# Mutating a nanobody against an anti-sigma factor antagonist

The target is an anti-sigma factor antagonist from Mycobacteriaceae.

Target sequence: MKLTLSVHSSAHAARVRVVGDLDYGTAGLLVDTVSELLRDKGTLRDLHLDFTELAFCDSAGLSSLVRIHQRASAAGMHLHLDHRTPQLDRVLNITGLLEFLTTRPSAQESAESGASAESGESDIG

Starting nanobody, numbered sequentially along the chain: QVQLQESGGGLVQAGGSLRLSCAASGHTFSTYDMGWFRQAPGKEREFVGAISSDGRLTSYADSVKDRFTISRDNAKNTVYLEMNNLKPEDTAVYYCAAKPASRPGMRRQDRYDYWGQGTQVTVSS

Predicted starting complex, target first:
Amino acid sequence: MKLTLSVHSSAHAARVRVVGDLDYGTAGLLVDTVSELLRDKGTLRDLHLDFTELAFCDSAGLSSLVRIHQRASAAGMHLHLDHRTPQLDRVLNITGLLEFLTTRPSAQESAESGASAESGESDIG
Amino acid sequence: QVQLQESGGGLVQAGGSLRLSCAASGHTFSTYDMGWFRQAPGKEREFVGAISSDGRLTSYADSVKDRFTISRDNAKNTVYLEMNNLKPEDTAVYYCAAKPASRPGMRRQDRYDYWGQGTQVTVSS
């Protein structure tokens, strides 16, 4: 039950490598880290979460991704969920979040936020 | 309140490696985020990298991506900067700095209260 993050950013993009377990005890670290990136903004347009080394994600982890997506969208940034593991893809699909979190906001979302946001979380233990 | 002393600087040929250390004394090291900054002659001091108090979050300037690694050992009150594939443009005085973990802004030099005296790194071509 441990999470470590490594941030690399350029003028227009930031990449966060997510290593370990994204769960109720660790999700706050990811949300806080992303929130700080959004505050330290220059001209960031793209936020990449790299899940190559993600080991586990429970319902609190999924909720944190929804919250991150909402904050990135509000800041005009495109969220990318890179190198999702098969396990993460399966959980996102079962919960109905995969399309919401992996598509660029439409003109409808630009005019009105949150239309497809889901609050349905489940443990993936 | 916190005293910092860098070591490990020196002259190295381009492509070489160097490991800087920063020993901390004073109040509890484990409650501080630690950062590395550098200043080349005639330039402003710039962010190199930082590590959170518990070691779970690292952040790096784009210019040192995949070449530098920051780590810490809270039992030894020491933070490290491992520098690989050094380039002439890495030539600078390198500073260790400490910021309370509760204060946001790990990449911002104005958030750091305590600074070492610096160690010279010179990379010859």

All structures and binding effects described here are predicted by computation rather than measured.

## Step 1: R56W

The starting nanobody is the first template, the best design so far on which mutations are made. Its Arg56, in the CDR2 loop, forms a backbone hydrogen bond with target Leu5 and rests against Leu29. R56W on the binder sends predicted binding far below the template's.

The variant cannot be placed reliably on the target. A rigid indole may fit poorly where a flexible arginine lay.

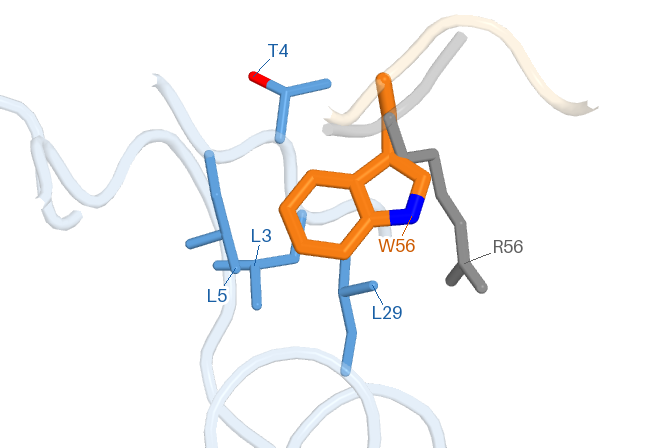
R56W overlaid on the earlier pose, with the old side chain gray, the new one orange, and target Leu3, Thr4, Leu5 and Leu29 blue. Throughout, dashed lines are the polar contacts of just the one model drawn; the text follows the consensus of the predictions, so the two can differ.

## Step 2: R56T

The same arginine, beside target Leu5 and Leu29, now becomes threonine. What R56T produces is much weaker predicted binding.

Again no dependable complex emerges. Since both a bulky and a short replacement fail, the position may need a long, pliable side chain. Arg56 stays.

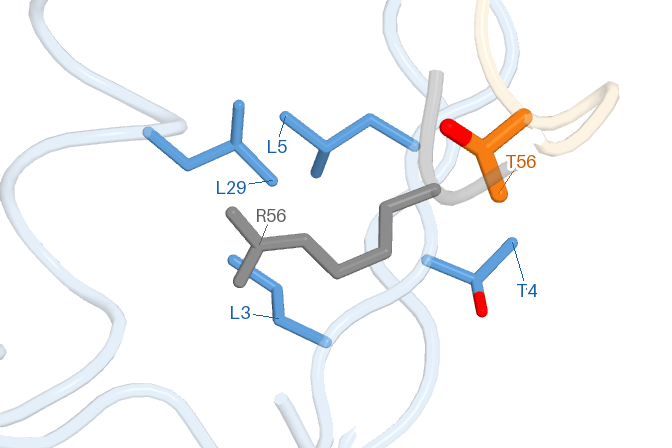
R56T beside target Leu3, Thr4, Leu5 and Leu29.

## Step 3: G105N

Gly105, in the binder's CDR3 loop, hydrogen-bonds through its backbone to target Glu36. The G105N change greatly decreases predicted affinity.

The variant's position on the target is uncertain. Asparagine may be too large for a loop passing so near the target helix, and the template keeps glycine.

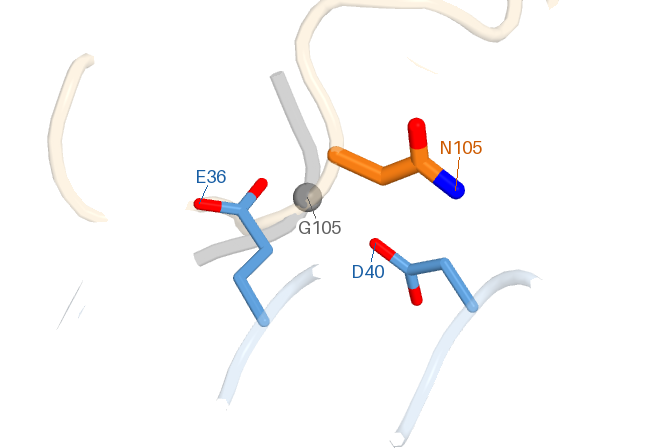
G105N beside target Glu36 and Asp40.

## Step 4: L57H

Binder Leu57 lies against target Leu5 and Thr33. If L57H is made, the binder is expected to bind far worse.

No trustworthy arrangement is found, but a polar imidazole is plausibly a poor substitute for leucine on this largely nonpolar patch. Leu57 is retained.

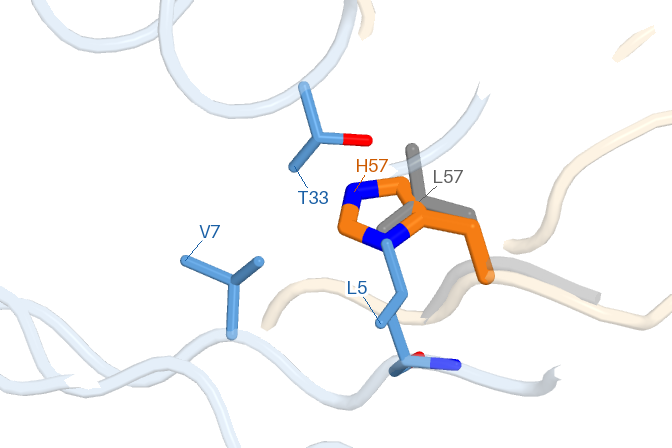
L57H overlaid on the earlier pose, with target Leu5, Val7 and Thr33.

## Step 5: R56T and S59D

Binder Arg56 contacts target Leu5 and Leu29, while binder Ser59 only grazes target Val7. Carrying R56T and S59D, the nanobody is predicted to bind much less readily.

The complex cannot be modelled with confidence. R56T is already damaging alone, so the effect of the aspartate cannot be judged. Neither is kept.

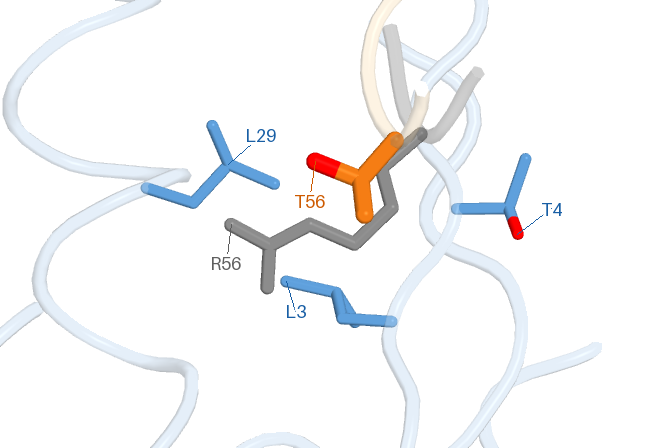
R56T with target Leu3, Thr4 and Leu29.

## Step 6: P104R

Pro104 in CDR3 makes only glancing contact with target Glu36. P104R seems to enhance predicted affinity greatly, and this variant becomes the template.

Arg104 lies against Glu36, although it also approaches the like-charged target Arg39. The added contact near an acidic residue probably outweighs that repulsion, and removing proline may also let the loop settle more comfortably.

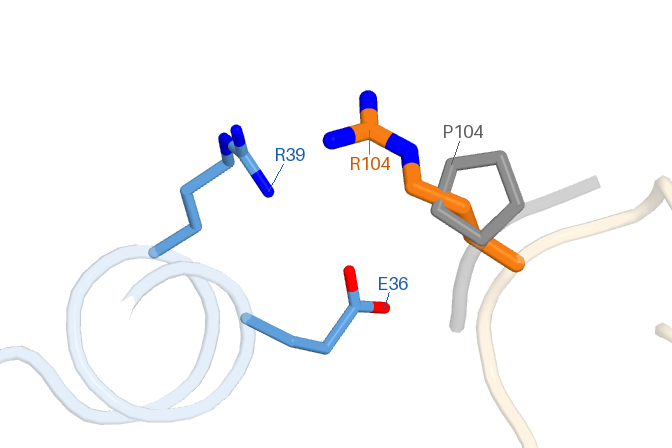
P104R beside target Glu36 and Arg39.

## Step 7: T58S and G105S

Binder Thr58 pairs its backbone with target Leu5 and Val7, and its side chain hydrogen-bonds to Ser6 and the Leu5 backbone. Binder Gly105 bonds to target Glu36. With T58S and G105S, predicted binding is about level with the template, which stays unchanged.

Ser58 keeps the backbone pairing but loses the side-chain bonds. Ser105 holds Glu36 and adds a hydrogen bond to target Asp40, while binder Asp62 gains backbone pairing with target Ser9. Gains and losses may cancel, or both mutations may be nearly neutral.

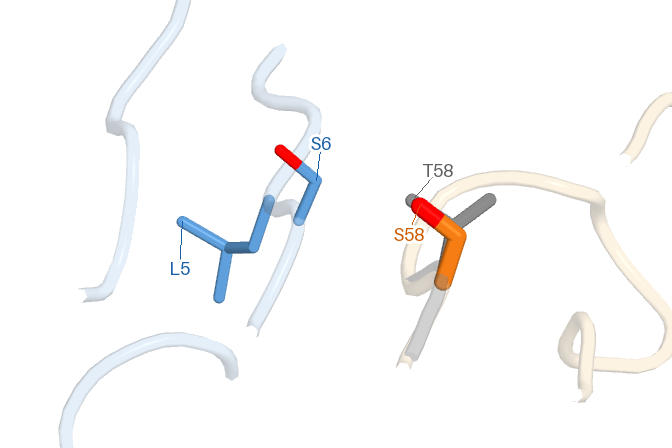
T58S beside target Leu5 and Ser6.

## Step 8: M106F and R107W

Binder Met106 has no lasting contact with the target, and its neighbor Arg107 just brushes target Ser9. What M106F and R107W produce together is much tighter predicted binding, and both enter the template.

Trp107 nestles against target Val7, Glu36, Leu37 and Asp40, and its backbone bonds to Asp40. The Phe106 backbone bonds to Glu36 and Asp40. Elsewhere, binder Ser59 now touches and hydrogen-bonds to target Val7, and Asp62 pairs with target Ser9, although Thr58 loses its side-chain bond to target Leu5. The indole probably bridges the target's strand and helix, but this step cannot divide the credit between the mutations.

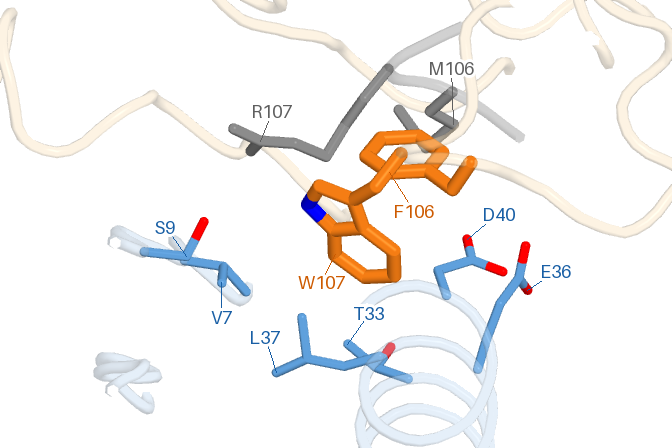
M106F and R107W with target Val7, Ser9, Thr33, Glu36, Leu37 and Asp40.

## Step 9: S59T

Binder Ser59 sits against target Val7 and hydrogen-bonds to its backbone. The S59T change sharply decreases computed affinity and is dropped.

Threonine preserves both local contacts, yet binder Trp107 leaves Val7, and the Phe106 and Trp107 backbones release target Asp40. The extra methyl group may crowd the place where CDR2 and CDR3 meet.

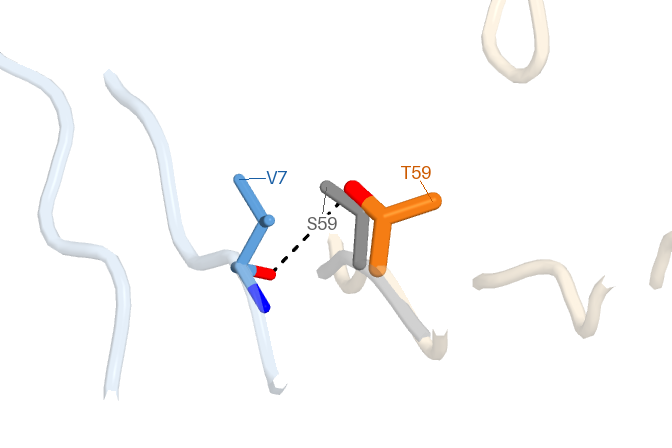
S59T beside target Val7.

## Step 10: L57F and R108L

Binder Leu57 touches target Leu5 and Thr33, and binder Arg108 rests on target Asp40. If L57F and R108L are made, binding is expected to be far worse, so the template stands.

No reliable complex is available to explain the loss. Phenylalanine may overfill the leucine's site, and Leu108 removes a positive charge beside an acid; either could be responsible.

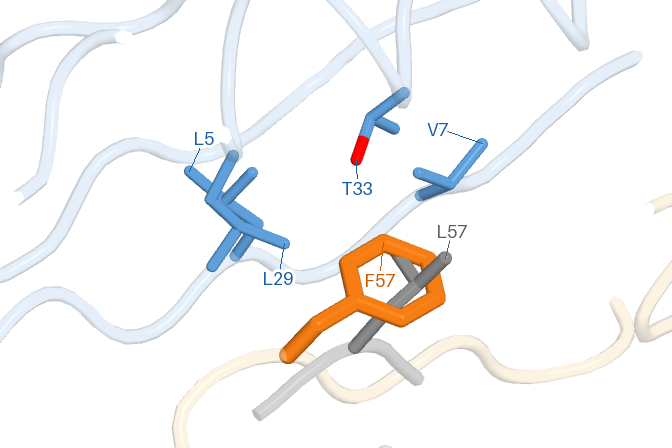
L57F with target Leu5, Val7, Leu29 and Thr33.

## Step 11: R104D and F106W

In the current template, Arg104 lies against target Arg39, and the Phe106 backbone bonds to target Glu36 and Asp40. Bearing R104D and F106W, the binder is predicted to engage the target much less readily. Both are discarded.

Asp104 forms a salt bridge with Arg39 but sits near the negative Glu36 and Asp40. Trp106 takes up contacts with target Val7, Glu36 and Leu37, while binder Trp107 loses Val7, Glu36 and its bond to Asp40. Charge repulsion and competition between the tryptophans are both plausible causes.

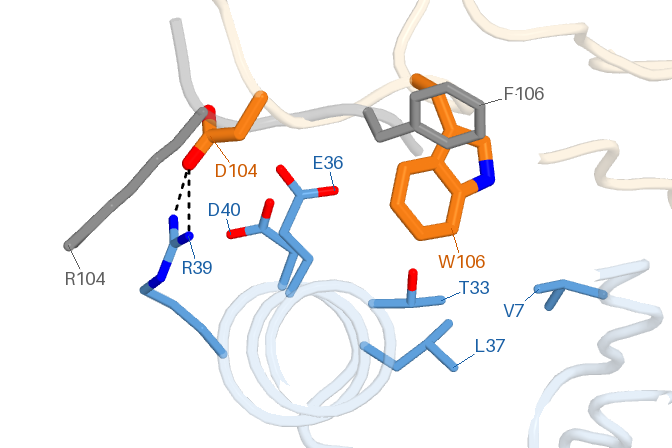
R104D and F106W with target Val7, Glu36, Leu37, Arg39 and Asp40.

## Step 12: R103K and W107H

Binder Arg103 makes no persistent contact, whereas Trp107 spans target Val7, Glu36, Leu37 and Asp40. R103K with W107H seems to diminish predicted affinity severely, and the template is unchanged.

Neither new residue holds on to the target, and binder Ser59 loses its contacts with Val7. Loss of the indole is the likelier cause, though the pair does not isolate it.

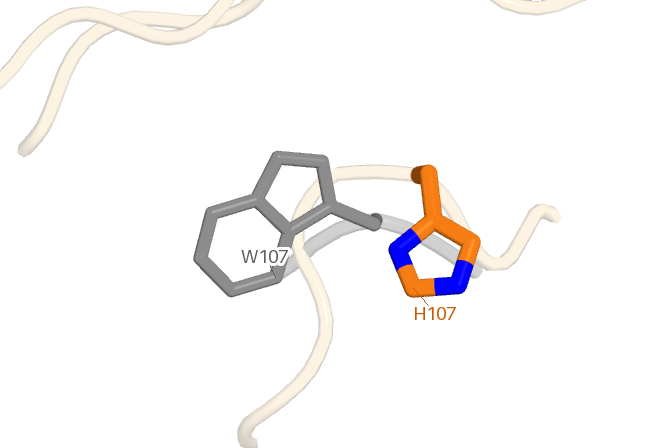
W107H with the old binder overlaid on the new pose, and no target residue near enough to draw.

## Step 13: S59G

Binder Ser59, which touches target Val7 and bonds to its backbone, now loses its side chain. S59G puts predicted binding above the template's, and the variant becomes the new template.

Gly59 scarcely reaches Val7, but binder Thr58 gains a hydrogen bond to target Ser6. Taken with S59T, this suggests that room or backbone freedom matters more here than the serine's own hydrogen bond.

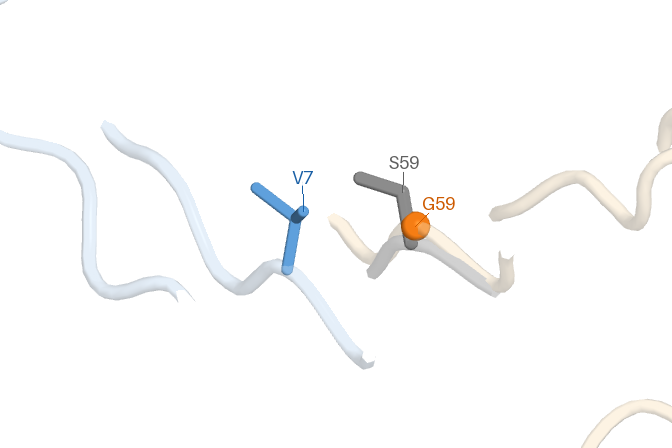
S59G beside target Val7.

## Step 14: W107H

Binder Trp107, lying across target Val7, Glu36, Leu37 and Asp40, is now mutated alone. What W107H produces is much weaker modelled binding, so tryptophan stays.

His107 touches only target Asp40 and Lys41. Binder Tyr60 and Asp62 lose their backbone pairing with target Ser9, and Phe106 loses its bond to target Glu36. The smaller, more polar ring apparently cannot cover the hydrophobic surface between strand and helix.

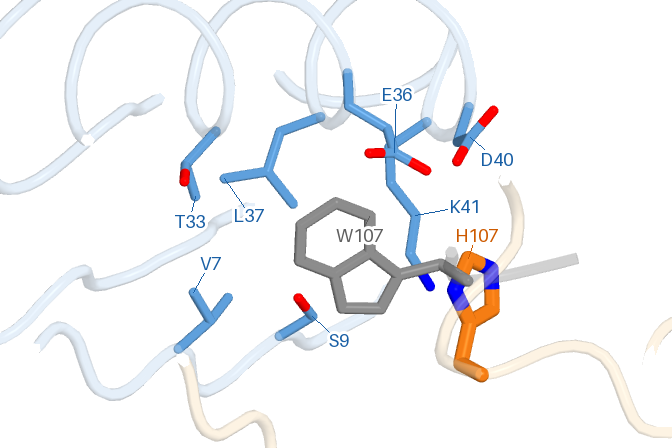
W107H with target Val7, Ser9, Glu36, Leu37, Asp40 and Lys41.

## Step 15: G105R

Binder Gly105 still bonds through its backbone to target Glu36. The G105R change markedly decreases predicted affinity and is not adopted.

Arg105 only skims target Glu36 and Asp40, and the backbone of binder Phe106 loses its bonds to both. Despite a complementary charge, the large side chain probably pushes the loop off the helix. A size limit would also explain why asparagine fails while serine, alongside T58S, is tolerated.

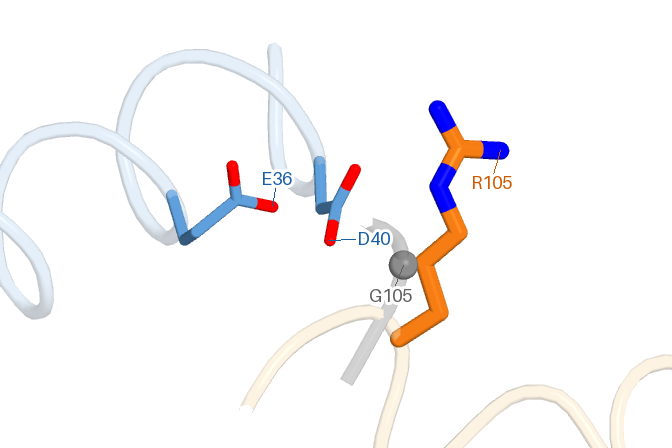
G105R beside target Glu36 and Asp40.

## Step 16: R108E

Binder Arg108 leans on target Asp40. If R108E is made, the binder is expected to bind far worse.

Glu108 puts a negative charge next to Asp40, and the backbones of binder Phe106 and Trp107 lose their bonds to that aspartate. Repulsion probably dislodges this part of the loop. The template keeps arginine.

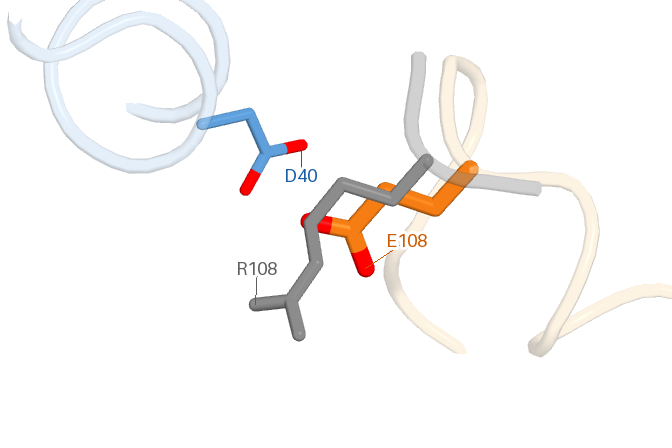
R108E beside target Asp40.

## Step 17: W107L

Leucine replaces binder Trp107 at its site on target Val7, Glu36, Leu37 and Asp40. With W107L, the nanobody is predicted to bind much less readily, and the mutation is set aside.

Leu107 makes only marginal contact with target Val7, Ser9 and Leu37. Binder Phe106 loses its bond to Asp40, and a new salt bridge from binder Arg108 to Asp40 does not compensate. Hydrophobicity alone appears insufficient without the indole's breadth.

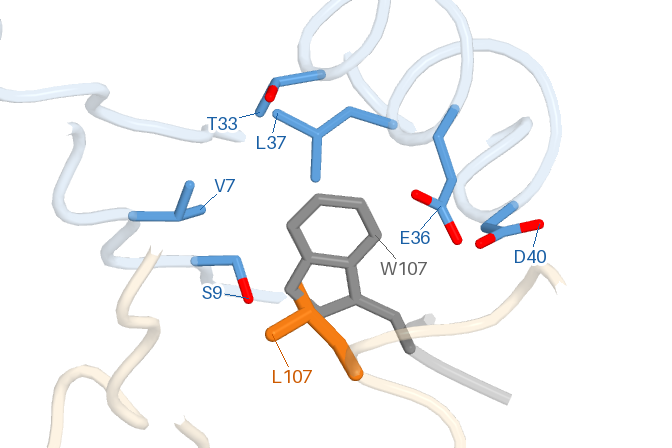
W107L with target Val7, Ser9, Thr33, Glu36, Leu37 and Asp40.

## Step 18: S102T and F106M

Binder Ser102 has no stable target contact, while the Phe106 backbone bonds to target Glu36 and Asp40. S102T with F106M seems to diminish predicted affinity greatly, and neither is carried forward.

Thr102 remains out of steady contact, the restored Met106 hardly meets Glu36, and binder Trp107 loses its backbone bond to Asp40. Phenylalanine may help shape the loop for these bonds, although an effect of S102T cannot be excluded.

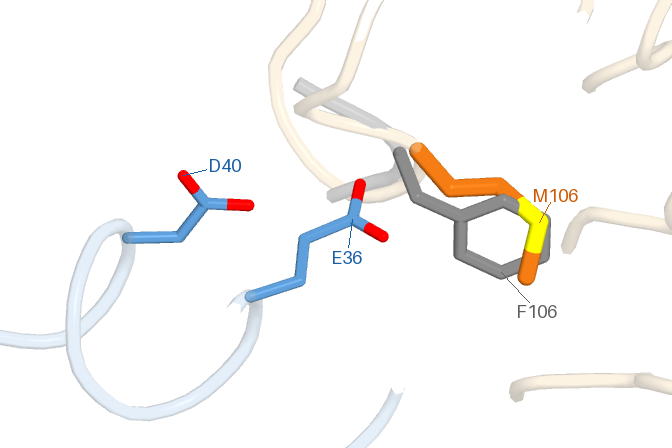
F106M beside target Glu36 and Asp40.

## The design with S59G, P104R, M106F and R107W

The best design is the template from step 13. It is predicted to bind far better than the starting nanobody, and its interface is modelled with confidence.

Final sequence: QVQLQESGGGLVQAGGSLRLSCAASGHTFSTYDMGWFRQAPGKEREFVGAISSDGRLTGYADSVKDRFTISRDNAKNTVYLEMNNLKPEDTAVYYCAAKPASRRGFWRQDRYDYWGQGTQVTVSS

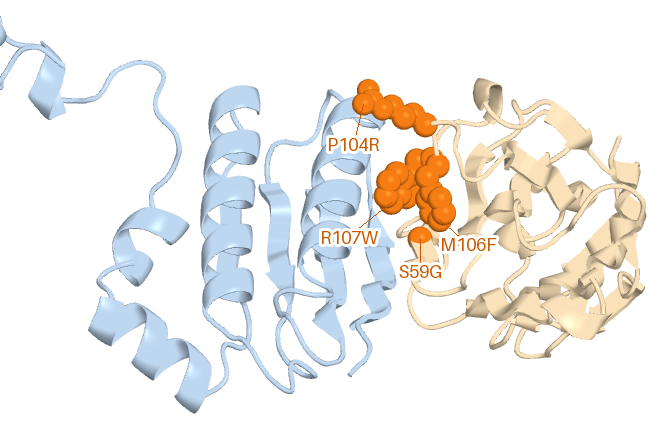
The whole final complex, with the target pale blue, the binder pale orange and the side chains that differ from the start as orange spheres.

## What this target wants from a binder

The predictions favor a binder that grips both a strand and a helix. Along the strand, binder Arg56, Thr58, Tyr60 and Asp62 pair their backbones with the target's Leu5, Val7 and Ser9. This stretch does best with a long, flexible arginine at 56, leucine at 57 against target Leu5 and Thr33, and glycine at 59. Tryptophan or threonine at 56, histidine at 57 and threonine at 59 are best avoided.

On the helix, the predictions favor a CDR3 whose backbone at positions 105 to 107 hydrogen-bonds to target Glu36 and Asp40. That calls for a very small residue at 105, probably phenylalanine at 106, and a broad tryptophan at 107 reaching target Val7 and Leu37. Arginines at 104 and 108 suit the flanks of this acidic patch. The changes to avoid are bulk at 105, a smaller side chain at 107, and negative charge at 108 and possibly at 104.